Side-chain recognition between a minibinder and a bacterial CBS domain-containing protein

Target, a bacterial CBS domain-containing protein: MMMTVESIMECHVTTILDTSCLRDVWKLFSQKKFNSAPVIDKNKHLIGILTKEDMLQLLYPDYRAYVSDIGIENNALEEDKEFMSMMKKRVSEVMNKNVIHTHKQTSIMRALGRMIAHRVNQLPVVDDENHVLGIITKGKIFAGLYQYHRSLFKKKLK

Starting binder, 65 residues: MLTEKEKARKKLFKEIKKEFKNILENYKKFDPDGDENDPFVQTPVEKLDKQFEKEYKEFVKKVEN

The site lay mainly on two helical stretches of the target, Met109 to His118 and Lys138 to Phe153, where nonpolar side chains were bordered by basic ones. The binder met it with two helices and their connecting loop. All structures and outcomes here were computed, and none was tested by experiment. Mutations always refer to the binder, and each mutant was made from the running best, initially the starting design.

1. Glu15→Leu replaced a residue of the binder's first helix that formed a salt bridge with target Lys156. Predicted affinity after the mutation stood level with that of the running best, which was retained. Leu15 found no lasting partner, and binder Ile23 lost touch with target Met2. The salt bridge apparently contributed little, as is common for exposed ion pairs.

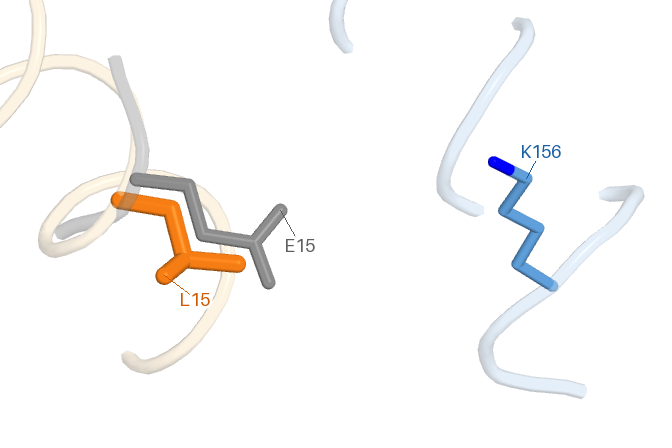
Glu15→Leu near target Lys156, with the old side chain gray, the new one orange and target residues blue. Each close-up shows one of several predicted models, with close polar atoms joined by dashes; a bond that most other predictions lack is treated as absent in the text.

2. Phe52→Ala shortened a side chain of the second helix that rested against target Leu112, Phe142 and Leu145. Following this mutation, predicted binding was greatly reduced, and the mutant was dropped. It could not be placed reliably on the target. A methyl group presumably could not fill the nonpolar space that the phenyl ring had occupied.

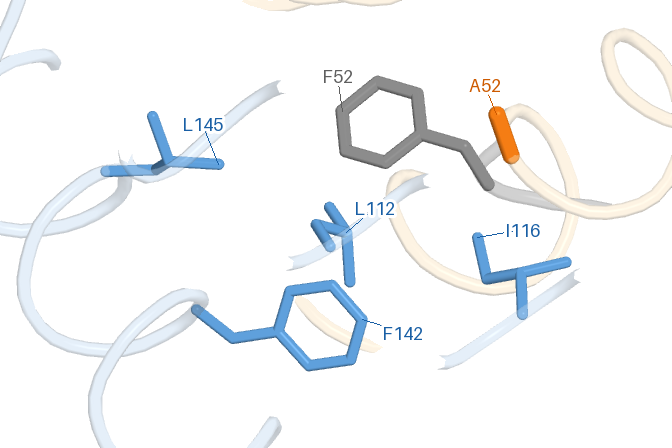
Phe52→Ala laid onto the earlier design's pose, with target Leu112, Ile116, Phe142 and Leu145.

3. Phe52→Ser/Glu55→Leu altered the same ring together with a glutamate that lay against target Phe142 and paired with Lys138. In the prediction, this mutant seemed to bind far less strongly than the running best and was set aside. No dependable binding arrangement emerged. Since removing the ring had been damaging by itself, small, polar Ser52 could account for the loss, leaving the effect of Leu55 unknown.

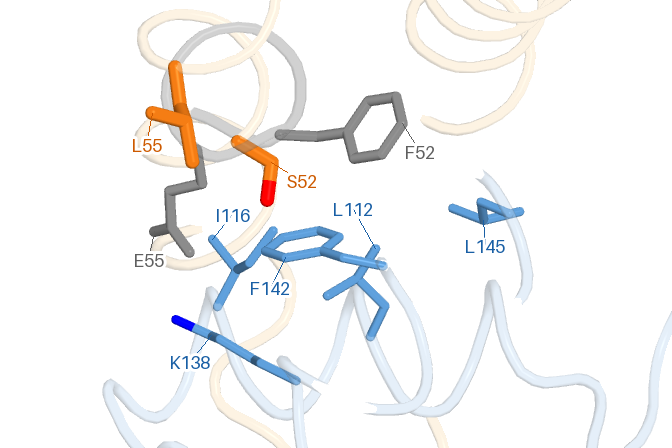
Phe52→Ser/Glu55→Leu laid onto the earlier design's pose, with target Leu112, Ile116, Lys138, Phe142 and Leu145.

4. Pro32→Tyr/Asp38→Glu changed the binder's loop, where the proline grazed target Arg110 and the aspartate hydrogen-bonded to His118. The computed result for binding was a large loss relative to the running best, which stayed in place. The mutant's position on the target was uncertain. Removing proline's backbone restraint may have loosened the loop, or the longer acid may have misplaced its carboxylate, but the two effects were not separated.

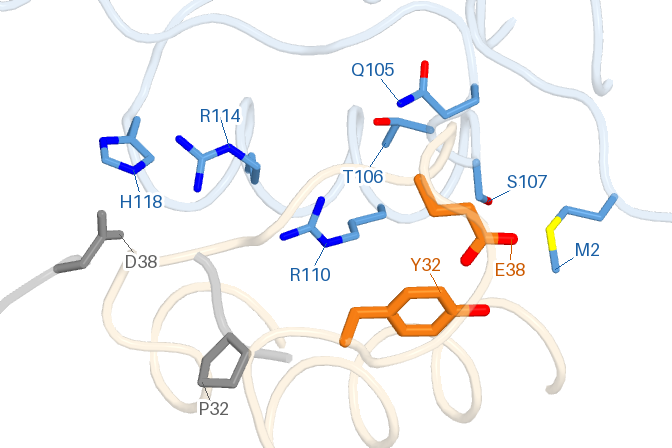
Pro32→Tyr/Asp38→Glu laid onto the earlier design's pose, with target residues including Arg110, Arg114 and His118.

5. Lys11→Ala removed a positive charge in the first helix that sat near the like charge of target Lys156. Introducing it was predicted to leave binding intact, and it was not adopted. Ala11 touched target Phe153, while target Leu145 exchanged its contact with binder Phe52 for one with Ile16. Any repulsion between the flexible lysines had probably been weak.

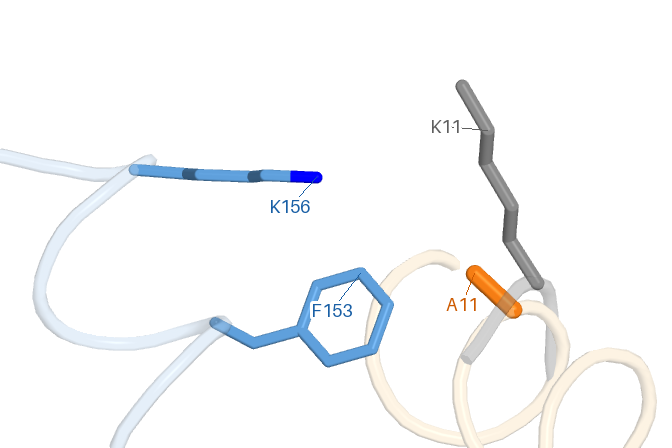
Lys11→Ala with target Phe153 and Lys156.

6. Ile23→Phe placed an aromatic ring in the first helix, where isoleucine had touched target Met2 and Met109. With this mutation, modelled recognition of the target improved, and the mutant became the running best. Phe23 kept both methionine contacts and reached Arg110, which binder Tyr27 no longer leaned against. Binder Leu12, Ile16 and Glu19 gained contacts with target Tyr146, Leu145 and Met109, respectively, although the second helix lost some packing. The broad ring probably covered methionine and the arginine's hydrocarbon stem better than a branched chain could.

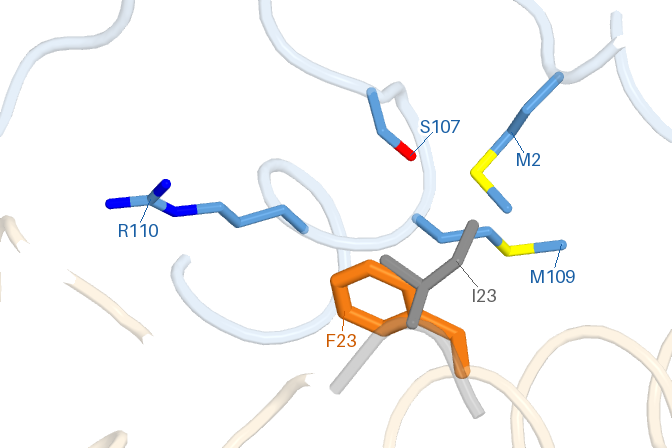
Ile23→Phe with target Met2, Ser107, Met109 and Arg110.

7. Gln51→Asn/Phe52→Tyr shortened a glutamine that touched target Ile116 and added a hydroxyl to the ring lying against Leu112 and Phe142. Predicted affinity afterwards stood far below that of the running best, and neither change was kept. The complex had no well-defined geometry. Burying a hydroxyl among nonpolar groups may have been costly, though Asn51 could also have been responsible.

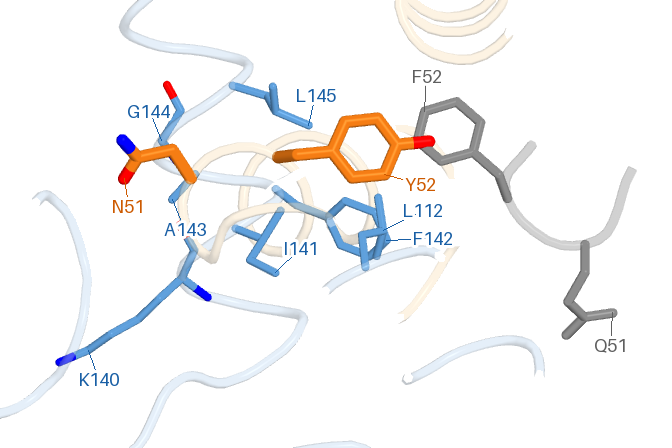
Gln51→Asn/Phe52→Tyr laid onto the earlier design's pose, with target residues including Leu112, Phe142 and Leu145.

8. Phe23→Tyr/Phe52→His made two rings more polar, the first in contact with target Met2, Met109 and Arg110, the second with Leu112 and Phe142. Following these mutations, computed binding was sharply reduced, and the pair was discarded. The mutant could not be positioned with any assurance. Suspicion fell on His52, whose smaller, polar ring seemed ill suited to its nonpolar surroundings, but this mutant alone could not settle the cause.

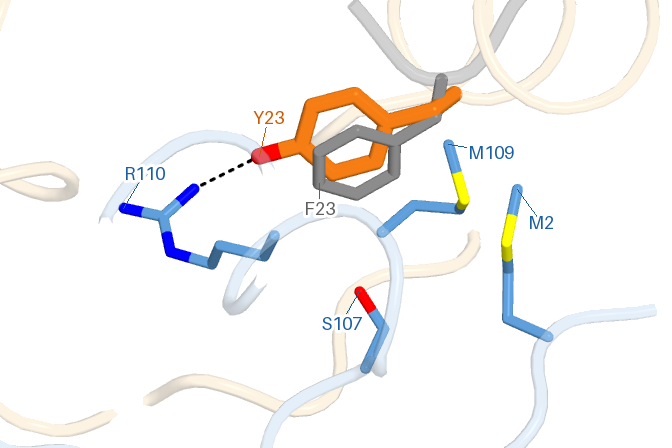
Phe23→Tyr with target Met2, Ser107, Met109 and Arg110.

9. Glu15→Ala trimmed a side chain that by now only brushed target His149. The mutant appeared, in the prediction, to bind about as strongly as the running best and did not replace it. Ala15 made glancing contact with His149 and Phe153, and binder Asp33 formed a salt bridge with target Arg114. As with leucine, the result suggested that position 15 did not need its charge.

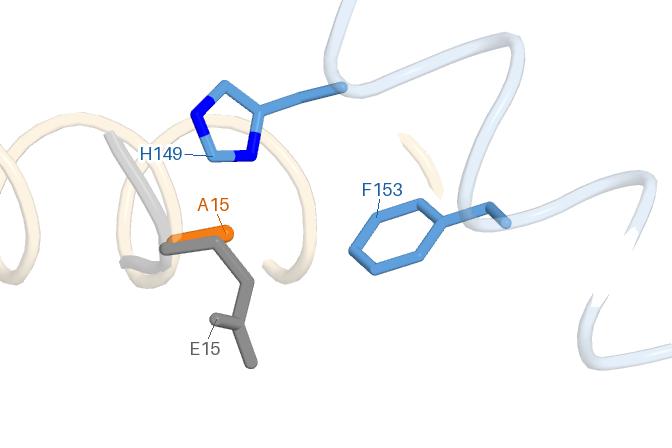
Glu15→Ala with target His149 and Phe153.

10. Phe20→Leu substituted an aliphatic chain for a first-helix ring that spanned target Met109, Leu112, Gly113 and Ile116. When binding was modelled, the result was a large loss relative to the running best, so Phe20 stayed. Leu20 reached only Met109, and binder Glu19 lost its contact with that residue. New packing of binder Tyr56, Phe59 and Val60 against target Tyr146 did not compensate. Glycine leaves a hollow on a helix surface, and leucine was probably too small to fill the one at Gly113.

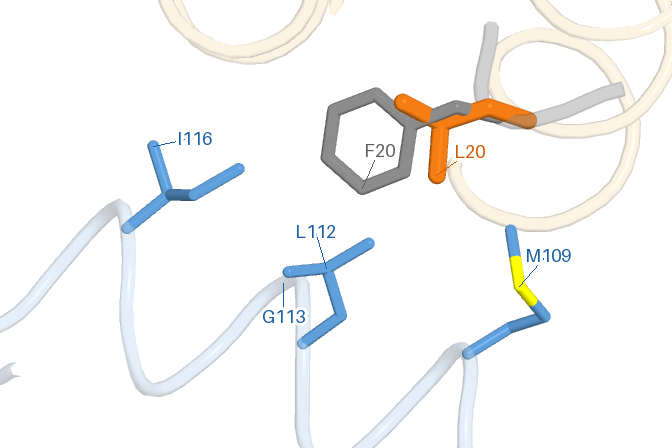
Phe20→Leu with target Met109, Leu112, Gly113 and Ile116.

11. Phe23→Tyr/Asp31→Ser added a hydroxyl to the ring beside target Met2, Met109 and Arg110, and removed a loop charge paired with Arg110. Introducing both was expected to leave binding intact, and the running best was unchanged. Tyr23 held Met109 and Arg110 and touched Ser107 in place of Met2, while Ser31 hydrogen-bonded to Arg110. A neutral partner apparently sufficed for the arginine here. The tolerance of Tyr23 also pointed to His52 as the likelier problem in mutant 8.

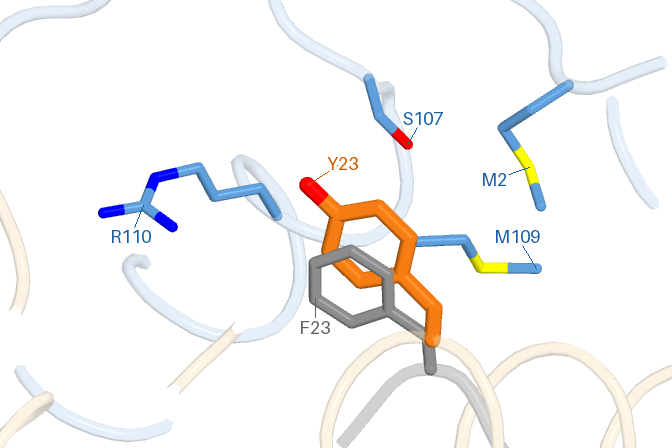
Phe23→Tyr with target Met2, Ser107, Met109 and Arg110.

12. Phe20→Trp enlarged the ring covering target Met109, Leu112, Gly113 and Ile116. With this change, predicted recognition continued unaltered, and phenylalanine was retained. Trp20 preserved all those contacts, while binder Phe40 met target Arg110 and Phe59 met Tyr146. Taken with the leucine result, this suggested that the hollow needed a broad side chain but offered nothing more for extra bulk.

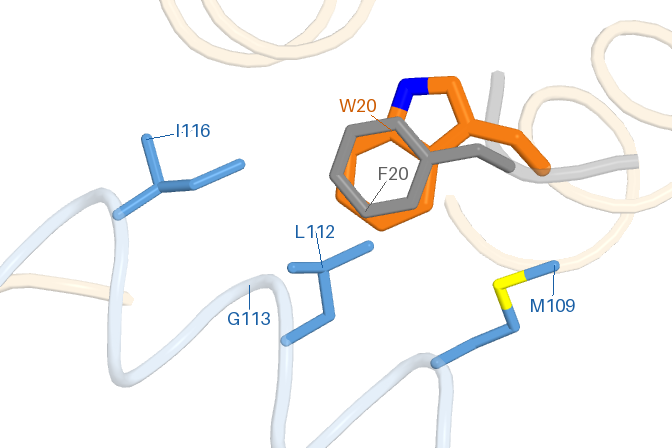
Phe20→Trp with target Met109, Leu112, Gly113 and Ile116.

13. Phe23→Ile/Pro39→Lys restored the original residue in place of the ring touching target Met2, Met109 and Arg110, and replaced a loop proline lying against Ala117 and His118. Computed affinity stood below that of the running best, and the mutant was not kept. Ile23 still touched Met109 and Arg110, and Lys39 retained the proline's partners. However, binder Glu19 lost both its contact with target Met109 and its hydrogen bond to His149, and Leu12 parted from Arg150. The decline fitted the earlier advantage of Phe23, although a lysine near this basic surface may have contributed.

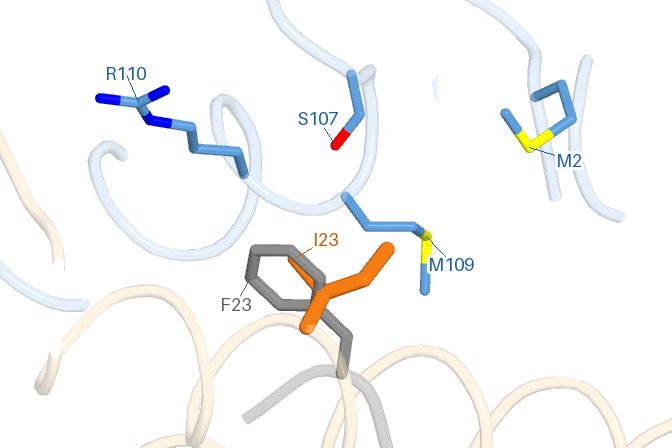
Phe23→Ile with target Met2, Ser107, Met109 and Arg110.

14. Ala8→Leu/Phe40→Leu enlarged a first-helix residue that had no persistent target contact and shrank a loop residue resting on target Gly113, Arg114 and Ala117. Following these mutations, predicted binding was enhanced, and the mutant became the running best. Leu8 lay against target Arg150 and Phe153, whereas Leu40 touched only Gly113. The backbone of binder Lys28 gained a hydrogen bond to target Arg110, and Glu15 settled against His149. Target Ile116 exchanged binder Leu48 for Phe52, and Phe23 left Met2. Added nonpolar coverage by Leu8 was a plausible cause, as was a reseating of the loop around Leu40, but neither mutation was tried alone.

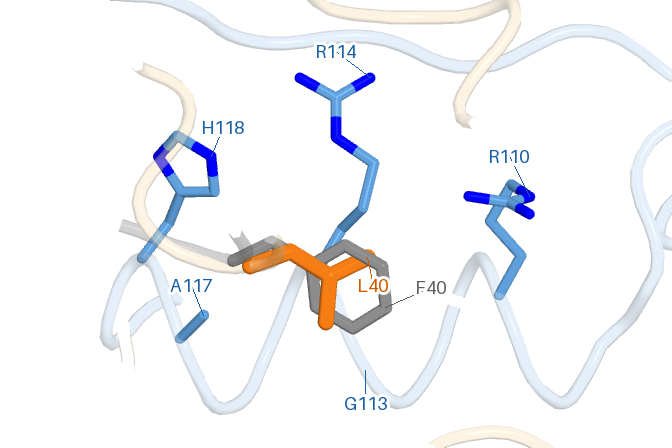
Phe40→Leu with target Arg110, Gly113, Arg114, Ala117 and His118.

15. Lys11→Ala was applied to the new background, in which the lysine lay against target Phe153. The mutant seemed in the model to bind about as strongly as the running best and was not carried forward. Ala11 maintained the Phe153 contact, suggesting that the outer part of the lysine added little.

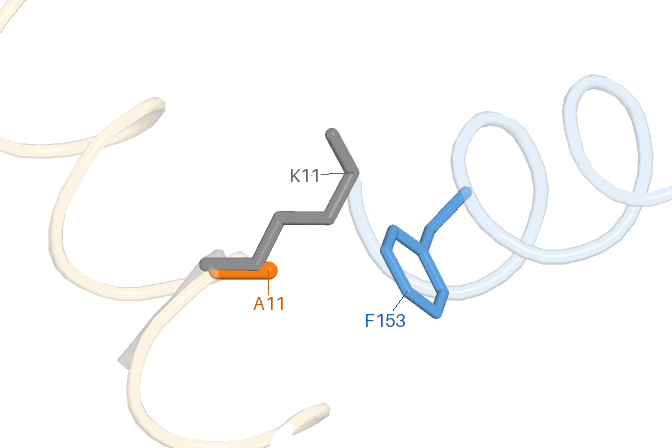
Lys11→Ala with target Phe153.

16. Glu15→Ala shortened a glutamate that now rested against target His149. The predicted result for binding was parity with the running best, so Glu15 remained. Ala15 contacted both His149 and Phe153. Small packing gains elsewhere accompanied the loss of backbone hydrogen bonds from binder Tyr27 and Lys28 to target Arg110. Position 15 again appeared permissive.

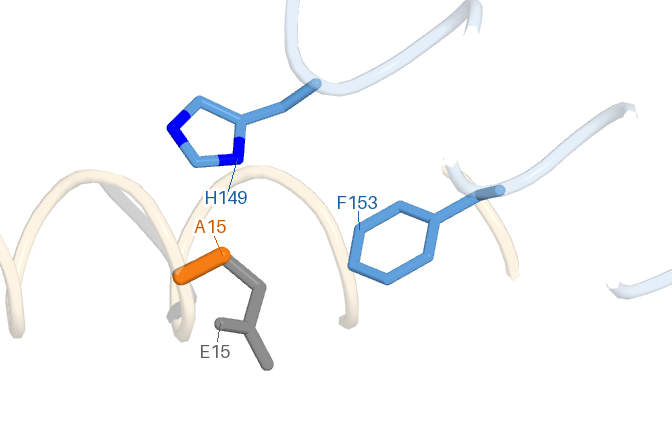
Glu15→Ala with target His149 and Phe153.

17. Val45→Asn put a polar side chain in the second helix at a position with no regular target contact. Introducing it was predicted to lower binding greatly, and it was rejected. Asn45 made no lasting contact either, yet the binder shifted on the target, and the backbones of Tyr27, Lys28 and Phe30 lost their hydrogen bonds to target Arg110. Direct contacts at position 45 did not explain this. The valine may have supported the binder's own fold and so held the loop in place.

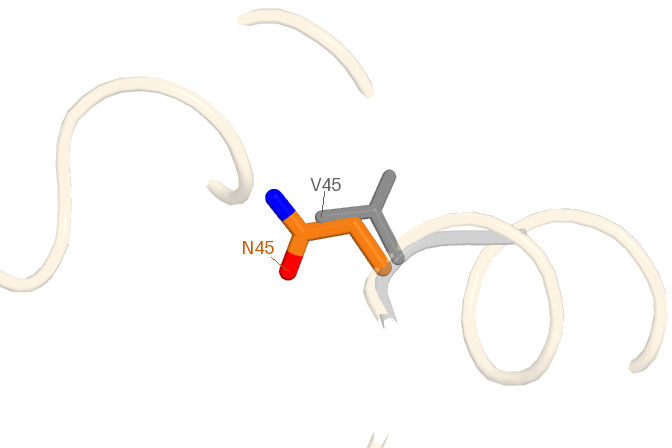
Val45→Asn, with no target residue close enough to be drawn.

18. Val41→Tyr enlarged a loop residue that had no consistent partner on the target. With this mutation, computed recognition remained as before, and the running best was retained. Tyr41 hydrogen-bonded to target Arg110, and binder Leu40 reached Arg114. Meanwhile Lys28 lost its backbone bond to Arg110, and both Phe20 and Phe52 lost contact with target Ile116. The gains and losses may have cancelled.

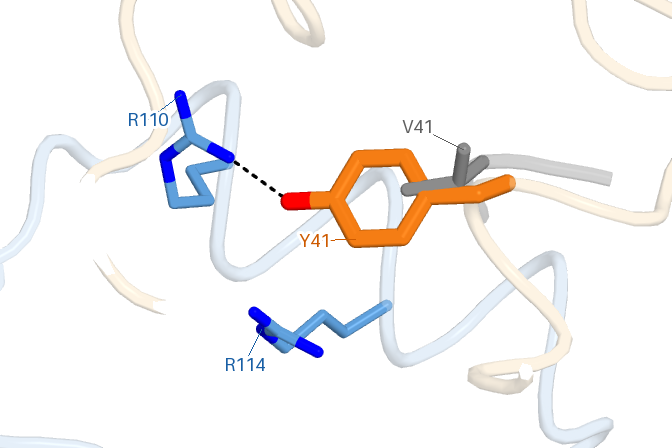
Val41→Tyr with target Arg110 and Arg114.

The best design overall was mutant 14, which carried Ala8→Leu/Ile23→Phe/Phe40→Leu. It was predicted to bind far better than the starting design, with a confidently modelled interface.

Final binder: MLTEKEKLRKKLFKEIKKEFKNFLENYKKFDPDGDENDPLVQTPVEKLDKQFEKEYKEFVKKVEN

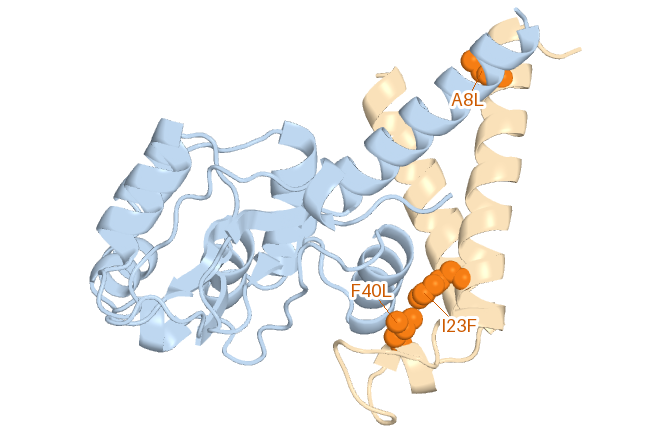
The whole final complex, with the target pale blue, the binder pale orange and the side chains that differ from the start as orange spheres.

For this target, the predictions favored an interface carried by aromatic side chains. Binder position 20 needed a broad ring, phenylalanine or tryptophan, across target Met109, Leu112, Gly113 and Ile116. Position 52 favored phenylalanine against Leu112 and Phe142, and every mutant that replaced it fared much worse, although only alanine was tried alone. Position 23 favored phenylalanine over isoleucine beside Met109 and Arg110, with tyrosine tolerated alongside Ser31. Leucines at positions 8 and 40 were favored as a pair.

The final loop met target Arg110, Arg114 and His118 with backbone hydrogen bonds and aspartates, though the charge of Asp31 appeared dispensable. Positions 11 and 15 accepted uncharged residues, and neither relieving the nearby repulsion nor adding a hydrogen bond from position 41 brought a predicted gain. The predictions argued against shrinking the rings at 20 and 52, against making Pro32→Tyr/Asp38→Glu together, and against placing polar asparagine at position 45, even though that position made no steady contact with the target.